Target, a PAS domain S-box protein from Shouchella clausii: MYRIDLHGNIVDLNDKFMQVTGYKQEDALGKSILTYVQPDDHERLRWKLEQVKLTRRAHQCNQVRINHRYGDRVIVNCASVPIIIDNELVGITGYATNITKY

Starting antibody Fv: VH: QVQLQQSGAELVRPGASVTLSCKASGYSLTRYELHWVKQTPVHGLEWIGTIYPSSGVTAYNQKFKGKAILTAGKSSSTAYMELRSLTSEDSAVYYCTGIRGEESYWGQGTLVTVSA VL: DVVMTQTPLSLPVSLGDQASISCRSSQSLLDDDGDESLHWYLQKPGQSPNLLIYKASNRASGVPDRFSGSGSGTDFTLKISRVEAEDLGVYFCSQLLDYSWTFGGGTKLEIK

Here is the predicted structure of the unmutated complex.
């Protein structure tokens, strides 16, 4: 589980973040979510996050390659959902499913 | 009523630069994923790049990196494309087009003619 | 880049005929949300392109039901059940699967 603000910066994470990336959750707070994504996937993920904001609907971005702390091969499917409070878009939340073996 | 109004035709010399504009009415430009598209008889329709006016994020077709620069003014509800170092191959009709979900709106096009 | 191939390049018809236009992509256009990222545009003479069909089979607002789209993966078809004079122009398919937008070469629908 991840939560980001409208600028793509990490606001909250769950314990699975370390399992997926090898980095501590507290060290990731305030950083761009793209920090933990391989550069070749940055534009595609950014585009999907912009679509979540524009459409105010959930969107998936599959086969996202992770910048793992130790260089491990980690690939996830992301599902991102808009966070709307009092009809105002305030952020994005979602989850990543590890699909590396497949 | 949503409309995209593009700036008028341009006649320019080789080597010069030109800036085209695309003004949104009816809605704020920040509600759009805004694309620029080139049309010529030889190459048909070619995507130049995209700007998200809300965030300023851009993406470019590799063919047009260094040729085109996309910007947007949120308060003026206007997007801009600068075309640099013009050659005769840049002579074309240029469209801006806004996409919001499944809504699609096109400007009327701007003819750019590069002539010595 | 995803290459979009349209056939035919020119389609002469008589008014009232059925017309069929093919679009083939160099890779699957199924996106991560399960939608076909294939869209059809009509450019009438002297006008800008206008959206006709989105996500392979959905008519845009105001598009008559004589227009239908079908297909999936790499092969897509636009059909016009009864061609009218207002349908004449150039038809483009396009894909916007990720952030890279590409178009087919166009099919000119014209009177015999």
């Amino acid at each position: 589980m991840y939560r980001i603000d409208l600028h793509g910066n990490i606001v909250d994470l769950n314990d699975k973040f370390m399992q997926v990336t090898g980095y501590k959750q507290e060290d990731a707070l305030g950083k761009s979510i793209l920090t933990y994504v391989q550069p070749d996937d940055h534009e595609r993920l950014r585009w999907k996050l912009e679509q979540v904001k524009l459409t105010r609907r959930a969107h998936q971005c599959n086969q996202v390659r992770i910048n793992h702390r130790y260089g491990d091969r980690v690939i996830v499917n992301c599902a991102s959902v808009p966070i709307i409070i009092d009809n105002e878009l305030v952020g994005i939340t979602g989850y990543a499913t590890n699909i590396t073996k497949y | 009523q949503v409309q995209l109004q593009q700036s008028g035709a341009e006649l320019v010399r080789p080597g010069a630069s030109v800036t085209l504009s695309c003004k949104a009415s009816g809605y704020s430009l920040t509600r759009y994923e805004l694309h620029w598209v080139k049309q010529t008889p030889v190459h048909g329709l070619e995507w130049i790049g995209t700007i998200y006016p809300s965030s300023g994020v851009t993406a470019y077709n590799q063919k047009f990196k260094g040729k085109a620069i996309l910007t947007a003014g949120k308060s003026s509800s206007t997007a801009y494309m600068e075309l640099r170092s013009l050659t005769s191959e840049d002579s074309a009709v240029y469209y801006c087009t806004g996409i919001r979900g499944e809504e699609s709106y096109w400007g009327q096009g701007t003819l750019v003619t590069v002539s010595a | 880049d995803v290459v979009m191939t349209q056939t035919p390049l020119s389609l002469p018809v008589s008014l009232g005929d059925q017309a069929s236009i093919s679009c083939r992509s160099s890779q699957s256009l199924l996106d991560d949300d399960g939608d076909e990222s294939l869209h059809w545009y009509l450019q009438k003479p002297g006008q800008s392109p206008n959206l006709l069909i989105y996500k392979a089979s959905n008519r845009a607002s105001g598009v008559p039901d004589r227009f239908s789209g079908s297909g999936s993966g790499t092969d897509f078809t636009l059909k016009i059940s009864r061609v009218e004079a207002e349908d004449l122009g150039v038809y483009f398919c396009s894909q916007l699967l990720d952030y890279s937008w590409t178009f087919g070469g166009g099919t000119k629908l014209e009177i015999k």

The site ran from the target's helical residues Glu43–Thr55, through a loop at Arg57–Ala58, to a strand at His59–Asn62. Numbering is sequential along each chain, not by an antibody scheme. All structures and effects were computed, not measured in experiments.

## Candidate 1: VL Asp32→Leu

VL Asp32, in CDR-L1, lay against target Gln60, Cys61 and Asn62 and hydrogen-bonded to the Asn62 backbone. The Leu variant looked like a far worse predicted binder than the running best, still the starting Fv. No reliable complex emerged. Leucine's side chain cannot hydrogen-bond, which probably mattered beside this strand.

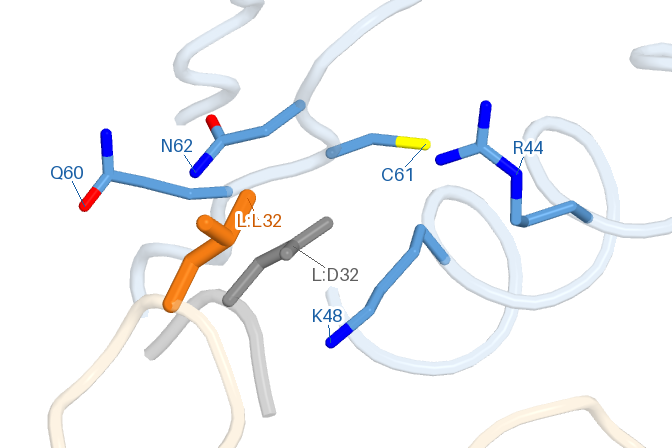
VL Asp32→Leu overlaid on the earlier pose, with the old side chain gray, the new one orange and target Arg44, Lys48 and Gln60–Asn62 blue. Only one of the repeated predictions is pictured each time, with dashes for its possible hydrogen bonds; some don't hold up in repeat predictions, and the text doesn't count them.

## Candidate 2: VH Arg31→Tyr and Tyr32→Pro

Both CDR-H1 residues only grazed target Leu54. Engineered into the running best, the pair greatly loosened predicted binding and left the pose uncertain. Proline may have distorted the loop, but neither substitution was tested alone.

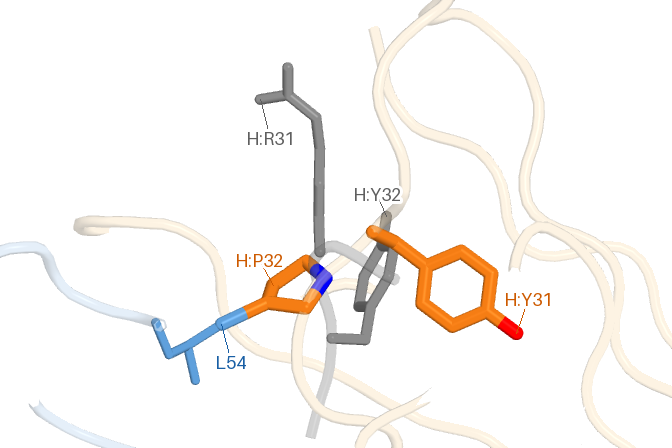
VH Arg31→Tyr and Tyr32→Pro with target Leu54.

## Candidate 3: VL Asp33→Phe

VL Asp33, in CDR-L1, formed a salt bridge with target Lys48, packed against His59, and hydrogen-bonded to His59 and the Gln60 backbone. Against the running best, Phe was predicted to be far weaker. It could not be docked convincingly, plausibly because the ring offered neither charge nor hydrogen bonds.

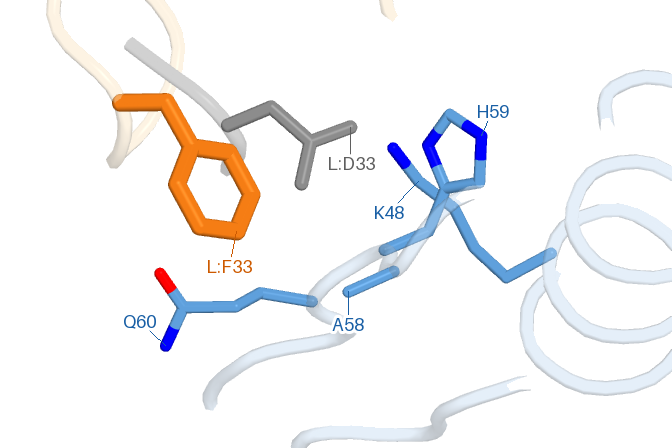
VL Asp33→Phe overlaid on the earlier pose, with target Lys48 and Ala58–Gln60.

## Candidate 4: VL Asp33→Thr

The same aspartate, linking target Lys48, His59 and Gln60, became threonine. This variant looked like a much worse predicted binder than the running best, with no dependable pose. A small polar residue apparently could not replace the carboxylate.

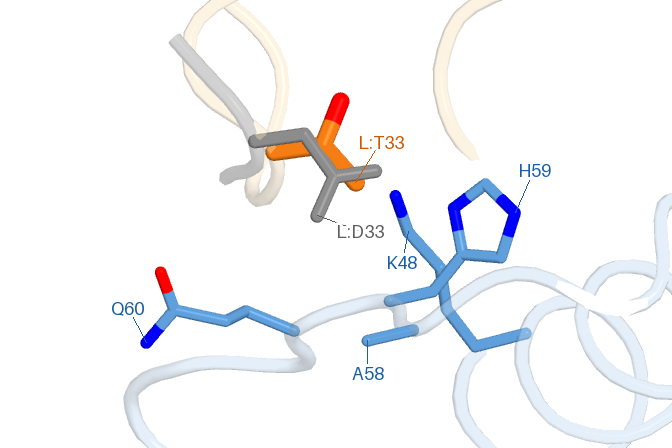
VL Asp33→Thr overlaid on the earlier pose, with target Lys48 and Ala58–Gln60.

## Candidate 5: VH Val57→Phe

VH Val57, in CDR-H2, rested on target Arg46. Introducing Phe tightened predicted binding, and this candidate became the running best. The ring kept Arg46 and also reached target Trp47 and Glu50, probably covering helix surface that valine was too short to bury.

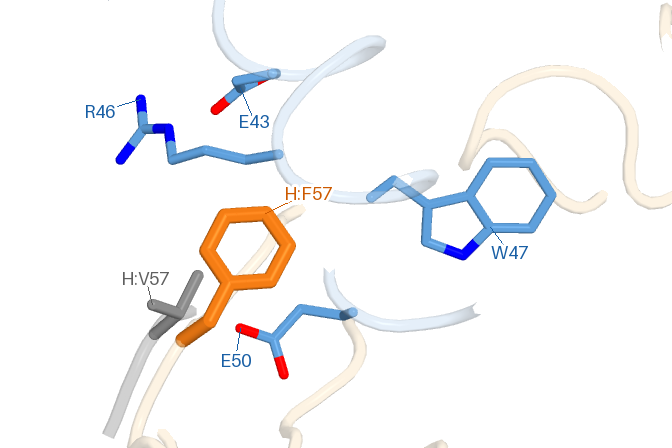
VH Val57→Phe with target Glu43, Arg46, Trp47 and Glu50.

## Candidate 6: VL Asp32→Tyr

Besides its strand contacts, VL Asp32 now formed a salt bridge with target Arg44. Relative to the running best, Tyr was computed to be far weaker. No trustworthy complex formed. Like leucine, tyrosine is larger and uncharged, suggesting a preference for a compact acid.

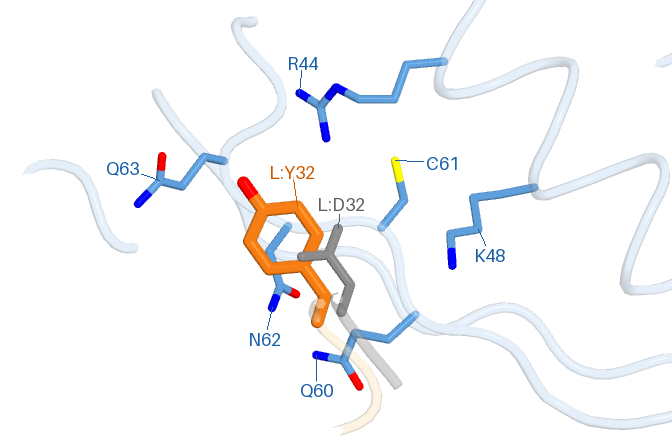
VL Asp32→Tyr overlaid on the earlier pose, with target Arg44, Lys48 and Gln60–Gln63.

## Candidate 7: VL Tyr99→Asp

VL Tyr99, in CDR-L3, hydrogen-bonded to target Glu43 and packed against Glu43, Arg44 and Trp47. The Asp variant looked like neither a better nor a worse predicted binder than the running best, and was not kept.

Asp99 still touched target Trp47 but put like charge near Glu43, and VH Glu33 and Tyr52 lost hydrogen bonds to target Gln51. New packing by VH Trp47, Tyr52 and Ala59, on target Trp47, Leu54 and Glu43 respectively, may have compensated.

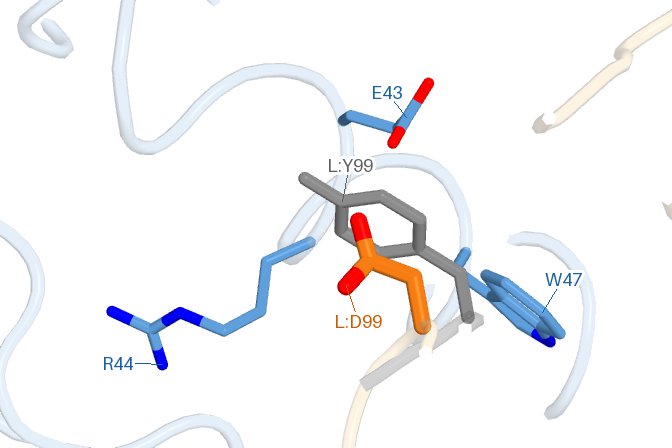
VL Tyr99→Asp with target Glu43, Arg44 and Trp47.

## Candidate 8: VH Ser55→Arg

VH Ser55, in CDR-H2, hydrogen-bonded to target Glu50. Placed in the running best, Arg sharply loosened predicted binding and gave no credible pose. Although arginine can pair with glutamate, its bulk, or its charge near target Lys53, may have interfered.

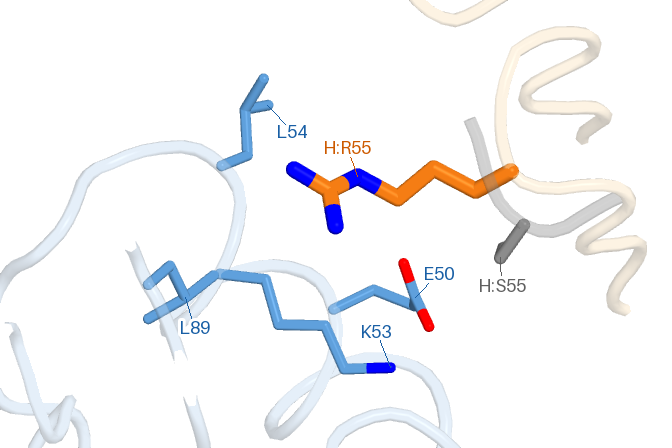
VH Ser55→Arg with target Glu50, Lys53, Leu54 and Leu89.

## Candidate 9: VH Ser55→His

The serine bonded to target Glu50 next became histidine. Compared with the running best, predicted binding was weaker. His55 hydrogen-bonded to target Lys53 instead. Both larger residues thus fell short, suggesting that a small hydroxyl suited Glu50 best.

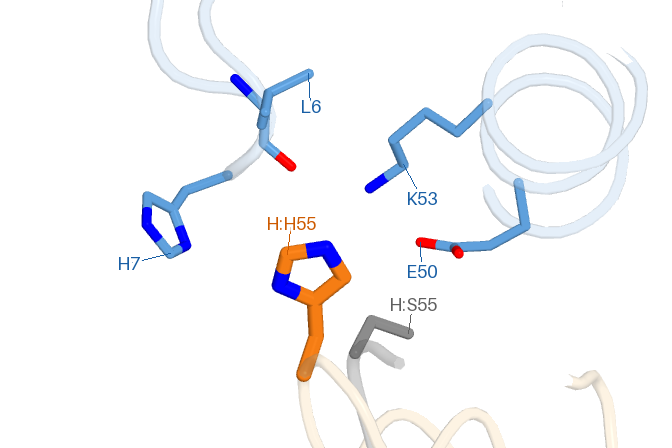
VH Ser55→His with target Leu6, His7, Glu50 and Lys53.

## Candidate 10: VL Asp32→Leu and Leu96→Gln

VL Asp32 engaged target Arg44 and Gln60–Asn62, while VL Leu96, in CDR-L3, only brushed target Trp47. The double variant looked like a far worse predicted binder than the running best, and its placement was unreliable. Leu32 alone had done similar damage earlier, so little could be inferred about Gln96.

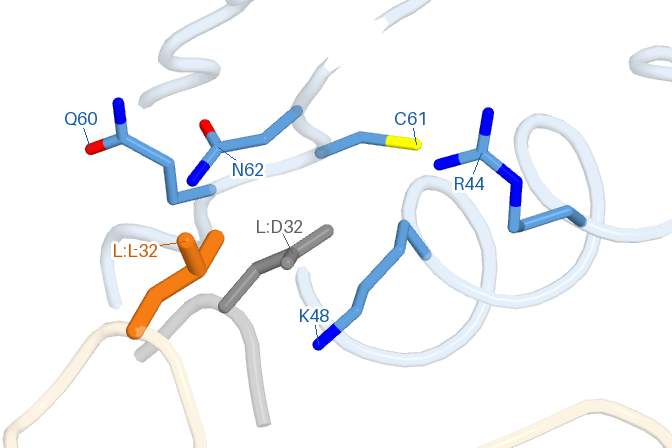
VL Asp32→Leu overlaid on the earlier pose, with target Arg44, Lys48 and Gln60–Asn62.

## Candidate 11: VH Tyr52→Phe and Gly101→Leu

VH Tyr52, in CDR-H2, hydrogen-bonded to target Trp47 and Gln51 and packed against Trp47 and Glu50. VH Gly101, in CDR-H3, had no persistent target contact. Together, the substitutions tightened predicted binding and gave a new running best.

Phe52 traded the hydrogen bonds for packing across target Trp47, Glu50, Gln51 and Leu54, while Leu101 skimmed Thr55. VH Trp47 met target Trp47 and VH Phe57 reached target Glu43, although VL Asp98 left target Arg44. Broader nonpolar burial may explain the gain, but neither substitution could be credited alone.

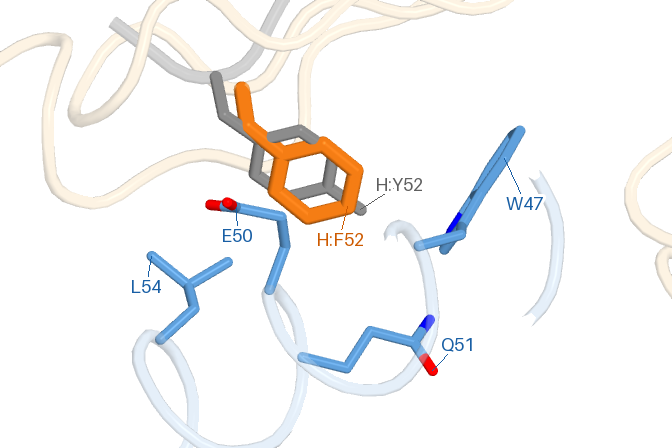
VH Tyr52→Phe with target Trp47, Glu50, Gln51 and Leu54.

## Candidate 12: VH Glu102→Asp

VH Glu102, in CDR-H3, formed a salt bridge with target Arg57. Against the running best, Asp was predicted to be about equivalent, so glutamate stayed. The shorter acid kept the bridge, suggesting that either length would serve.

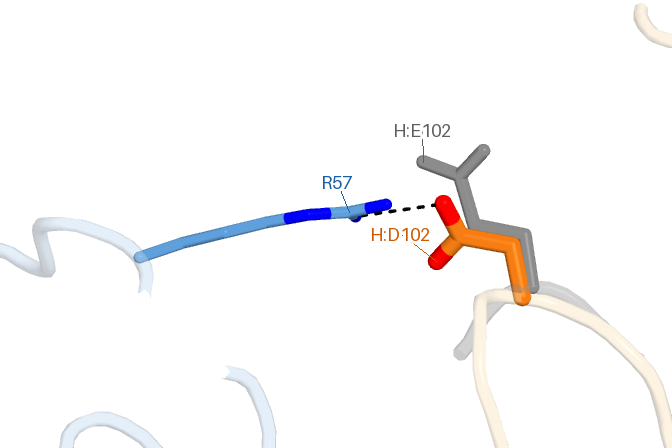
VH Glu102→Asp with target Arg57.

## Candidate 13: VH Phe52→Tyr and Phe57→Tyr

VH Phe52 covered target Trp47, Glu50, Gln51 and Leu54, and VH Phe57 covered target Glu43, Arg46, Trp47 and Glu50. The double tyrosine variant looked like a much worse predicted binder than the running best. No well-defined complex emerged. Since Tyr52 had been tolerated earlier, the hydroxyl at 57, or the combination, was the likelier cause.

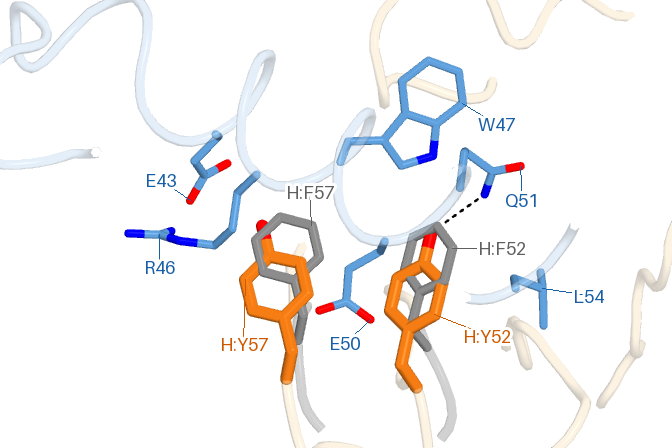
VH Phe52→Tyr and Phe57→Tyr with target Glu43, Arg46, Trp47, Glu50, Gln51 and Leu54.

## Candidate 14: VH Tyr32→Asn

VH Tyr32 made only glancing contact with target Leu54. Built into the running best, Asn loosened predicted binding. It too grazed Leu54, which VH Glu33 now packed against. However, VH Glu102 lost its bridge to target Arg57, and VH Phe52 and Phe57 slipped off target Gln51 and Glu43 respectively. The tyrosine may have supported neighbouring loops.

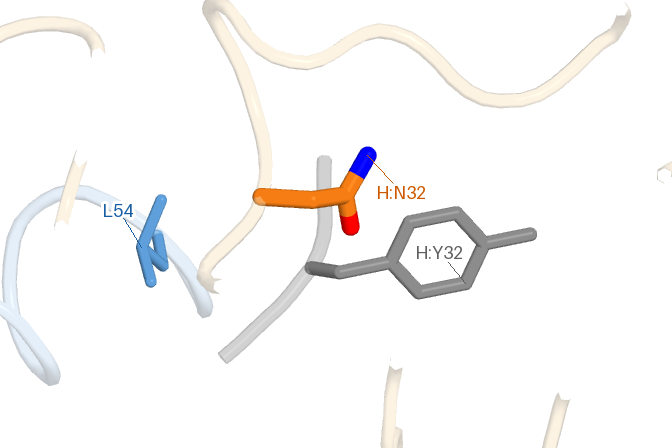
VH Tyr32→Asn with target Leu54.

## Candidate 15: VL Asp33→Ser

VL Asp33 still linked target Lys48, His59 and Gln60. Set against the running best, Ser was predicted to be weaker. It made no lasting target contact, though VL Asp98 returned to target Arg44. As with Phe and Thr, the missing carboxylate was the probable cause.

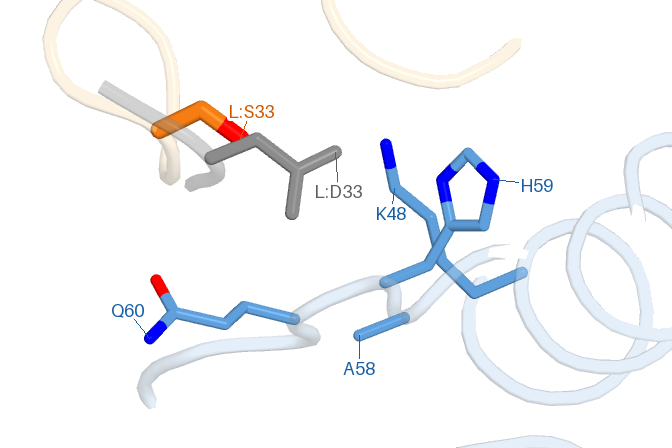
VL Asp33→Ser with target Lys48 and Ala58–Gln60.

## Candidate 16: VL Tyr99→His

VL Tyr99 now packed against target Arg44, Trp47 and Lys48, without its earlier bond to Glu43. The His variant looked like a better predicted binder than the running best and replaced it.

His99 hydrogen-bonded to target Glu43 while retaining Arg44 and Trp47. VH Leu101 settled onto target Thr55, and VL Asp98 onto target Arg44. The smaller ring probably combined packing with a well-placed donor, which aspartate could not supply.

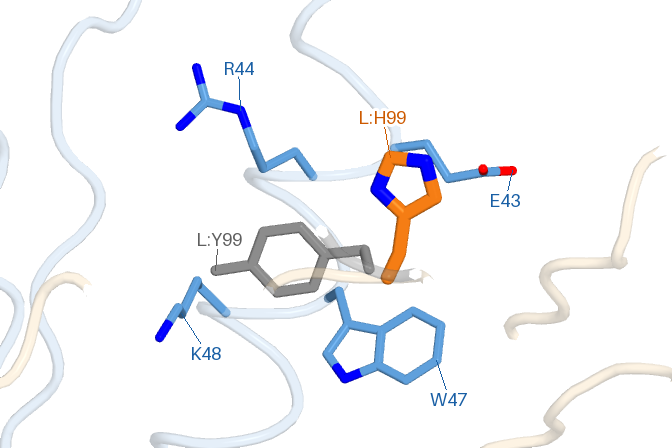
VL Tyr99→His with target Glu43, Arg44, Trp47 and Lys48.

## The final design

Candidate 16 was the best overall, carrying VH Tyr52→Phe, Val57→Phe and Gly101→Leu, plus VL Tyr99→His. It had a confidently modelled interface and was predicted to bind far better than the starting Fv.

Final sequence: VH: QVQLQQSGAELVRPGASVTLSCKASGYSLTRYELHWVKQTPVHGLEWIGTIFPSSGFTAYNQKFKGKAILTAGKSSSTAYMELRSLTSEDSAVYYCTGIRLEESYWGQGTLVTVSA VL: DVVMTQTPLSLPVSLGDQASISCRSSQSLLDDDGDESLHWYLQKPGQSPNLLIYKASNRASGVPDRFSGSGSGTDFTLKISRVEAEDLGVYFCSQLLDHSWTFGGGTKLEIK

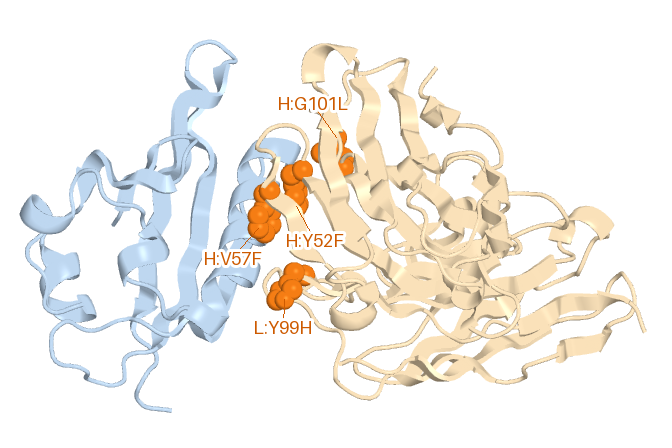
The final complex, with the target pale blue, the Fv pale orange and side chains differing from the start as orange spheres.

## What this target wants

The predictions favored ring-rich packing around target Trp47. VH Phe52 and Phe57 covered the helix, joined by VH His35, Trp47, Thr50 and Ala59, while VL His99 both packed and bonded to target Glu43. VH Leu101 added contact at target Thr55, though its own contribution was never isolated.

Around this core, the models favored aspartate at VL 32 for the target strand and at VL 33 for target Lys48 and His59. They also favored a small hydroxyl at VH 55 for target Glu50, and accepted either acid at VH 102 for target Arg57.

The predictions argued against neutral replacements for either VL aspartate, bulk at VH 55, tyrosines at VH 52 and 57 together, and replacing VH Tyr32 merely because it scarcely touched the target.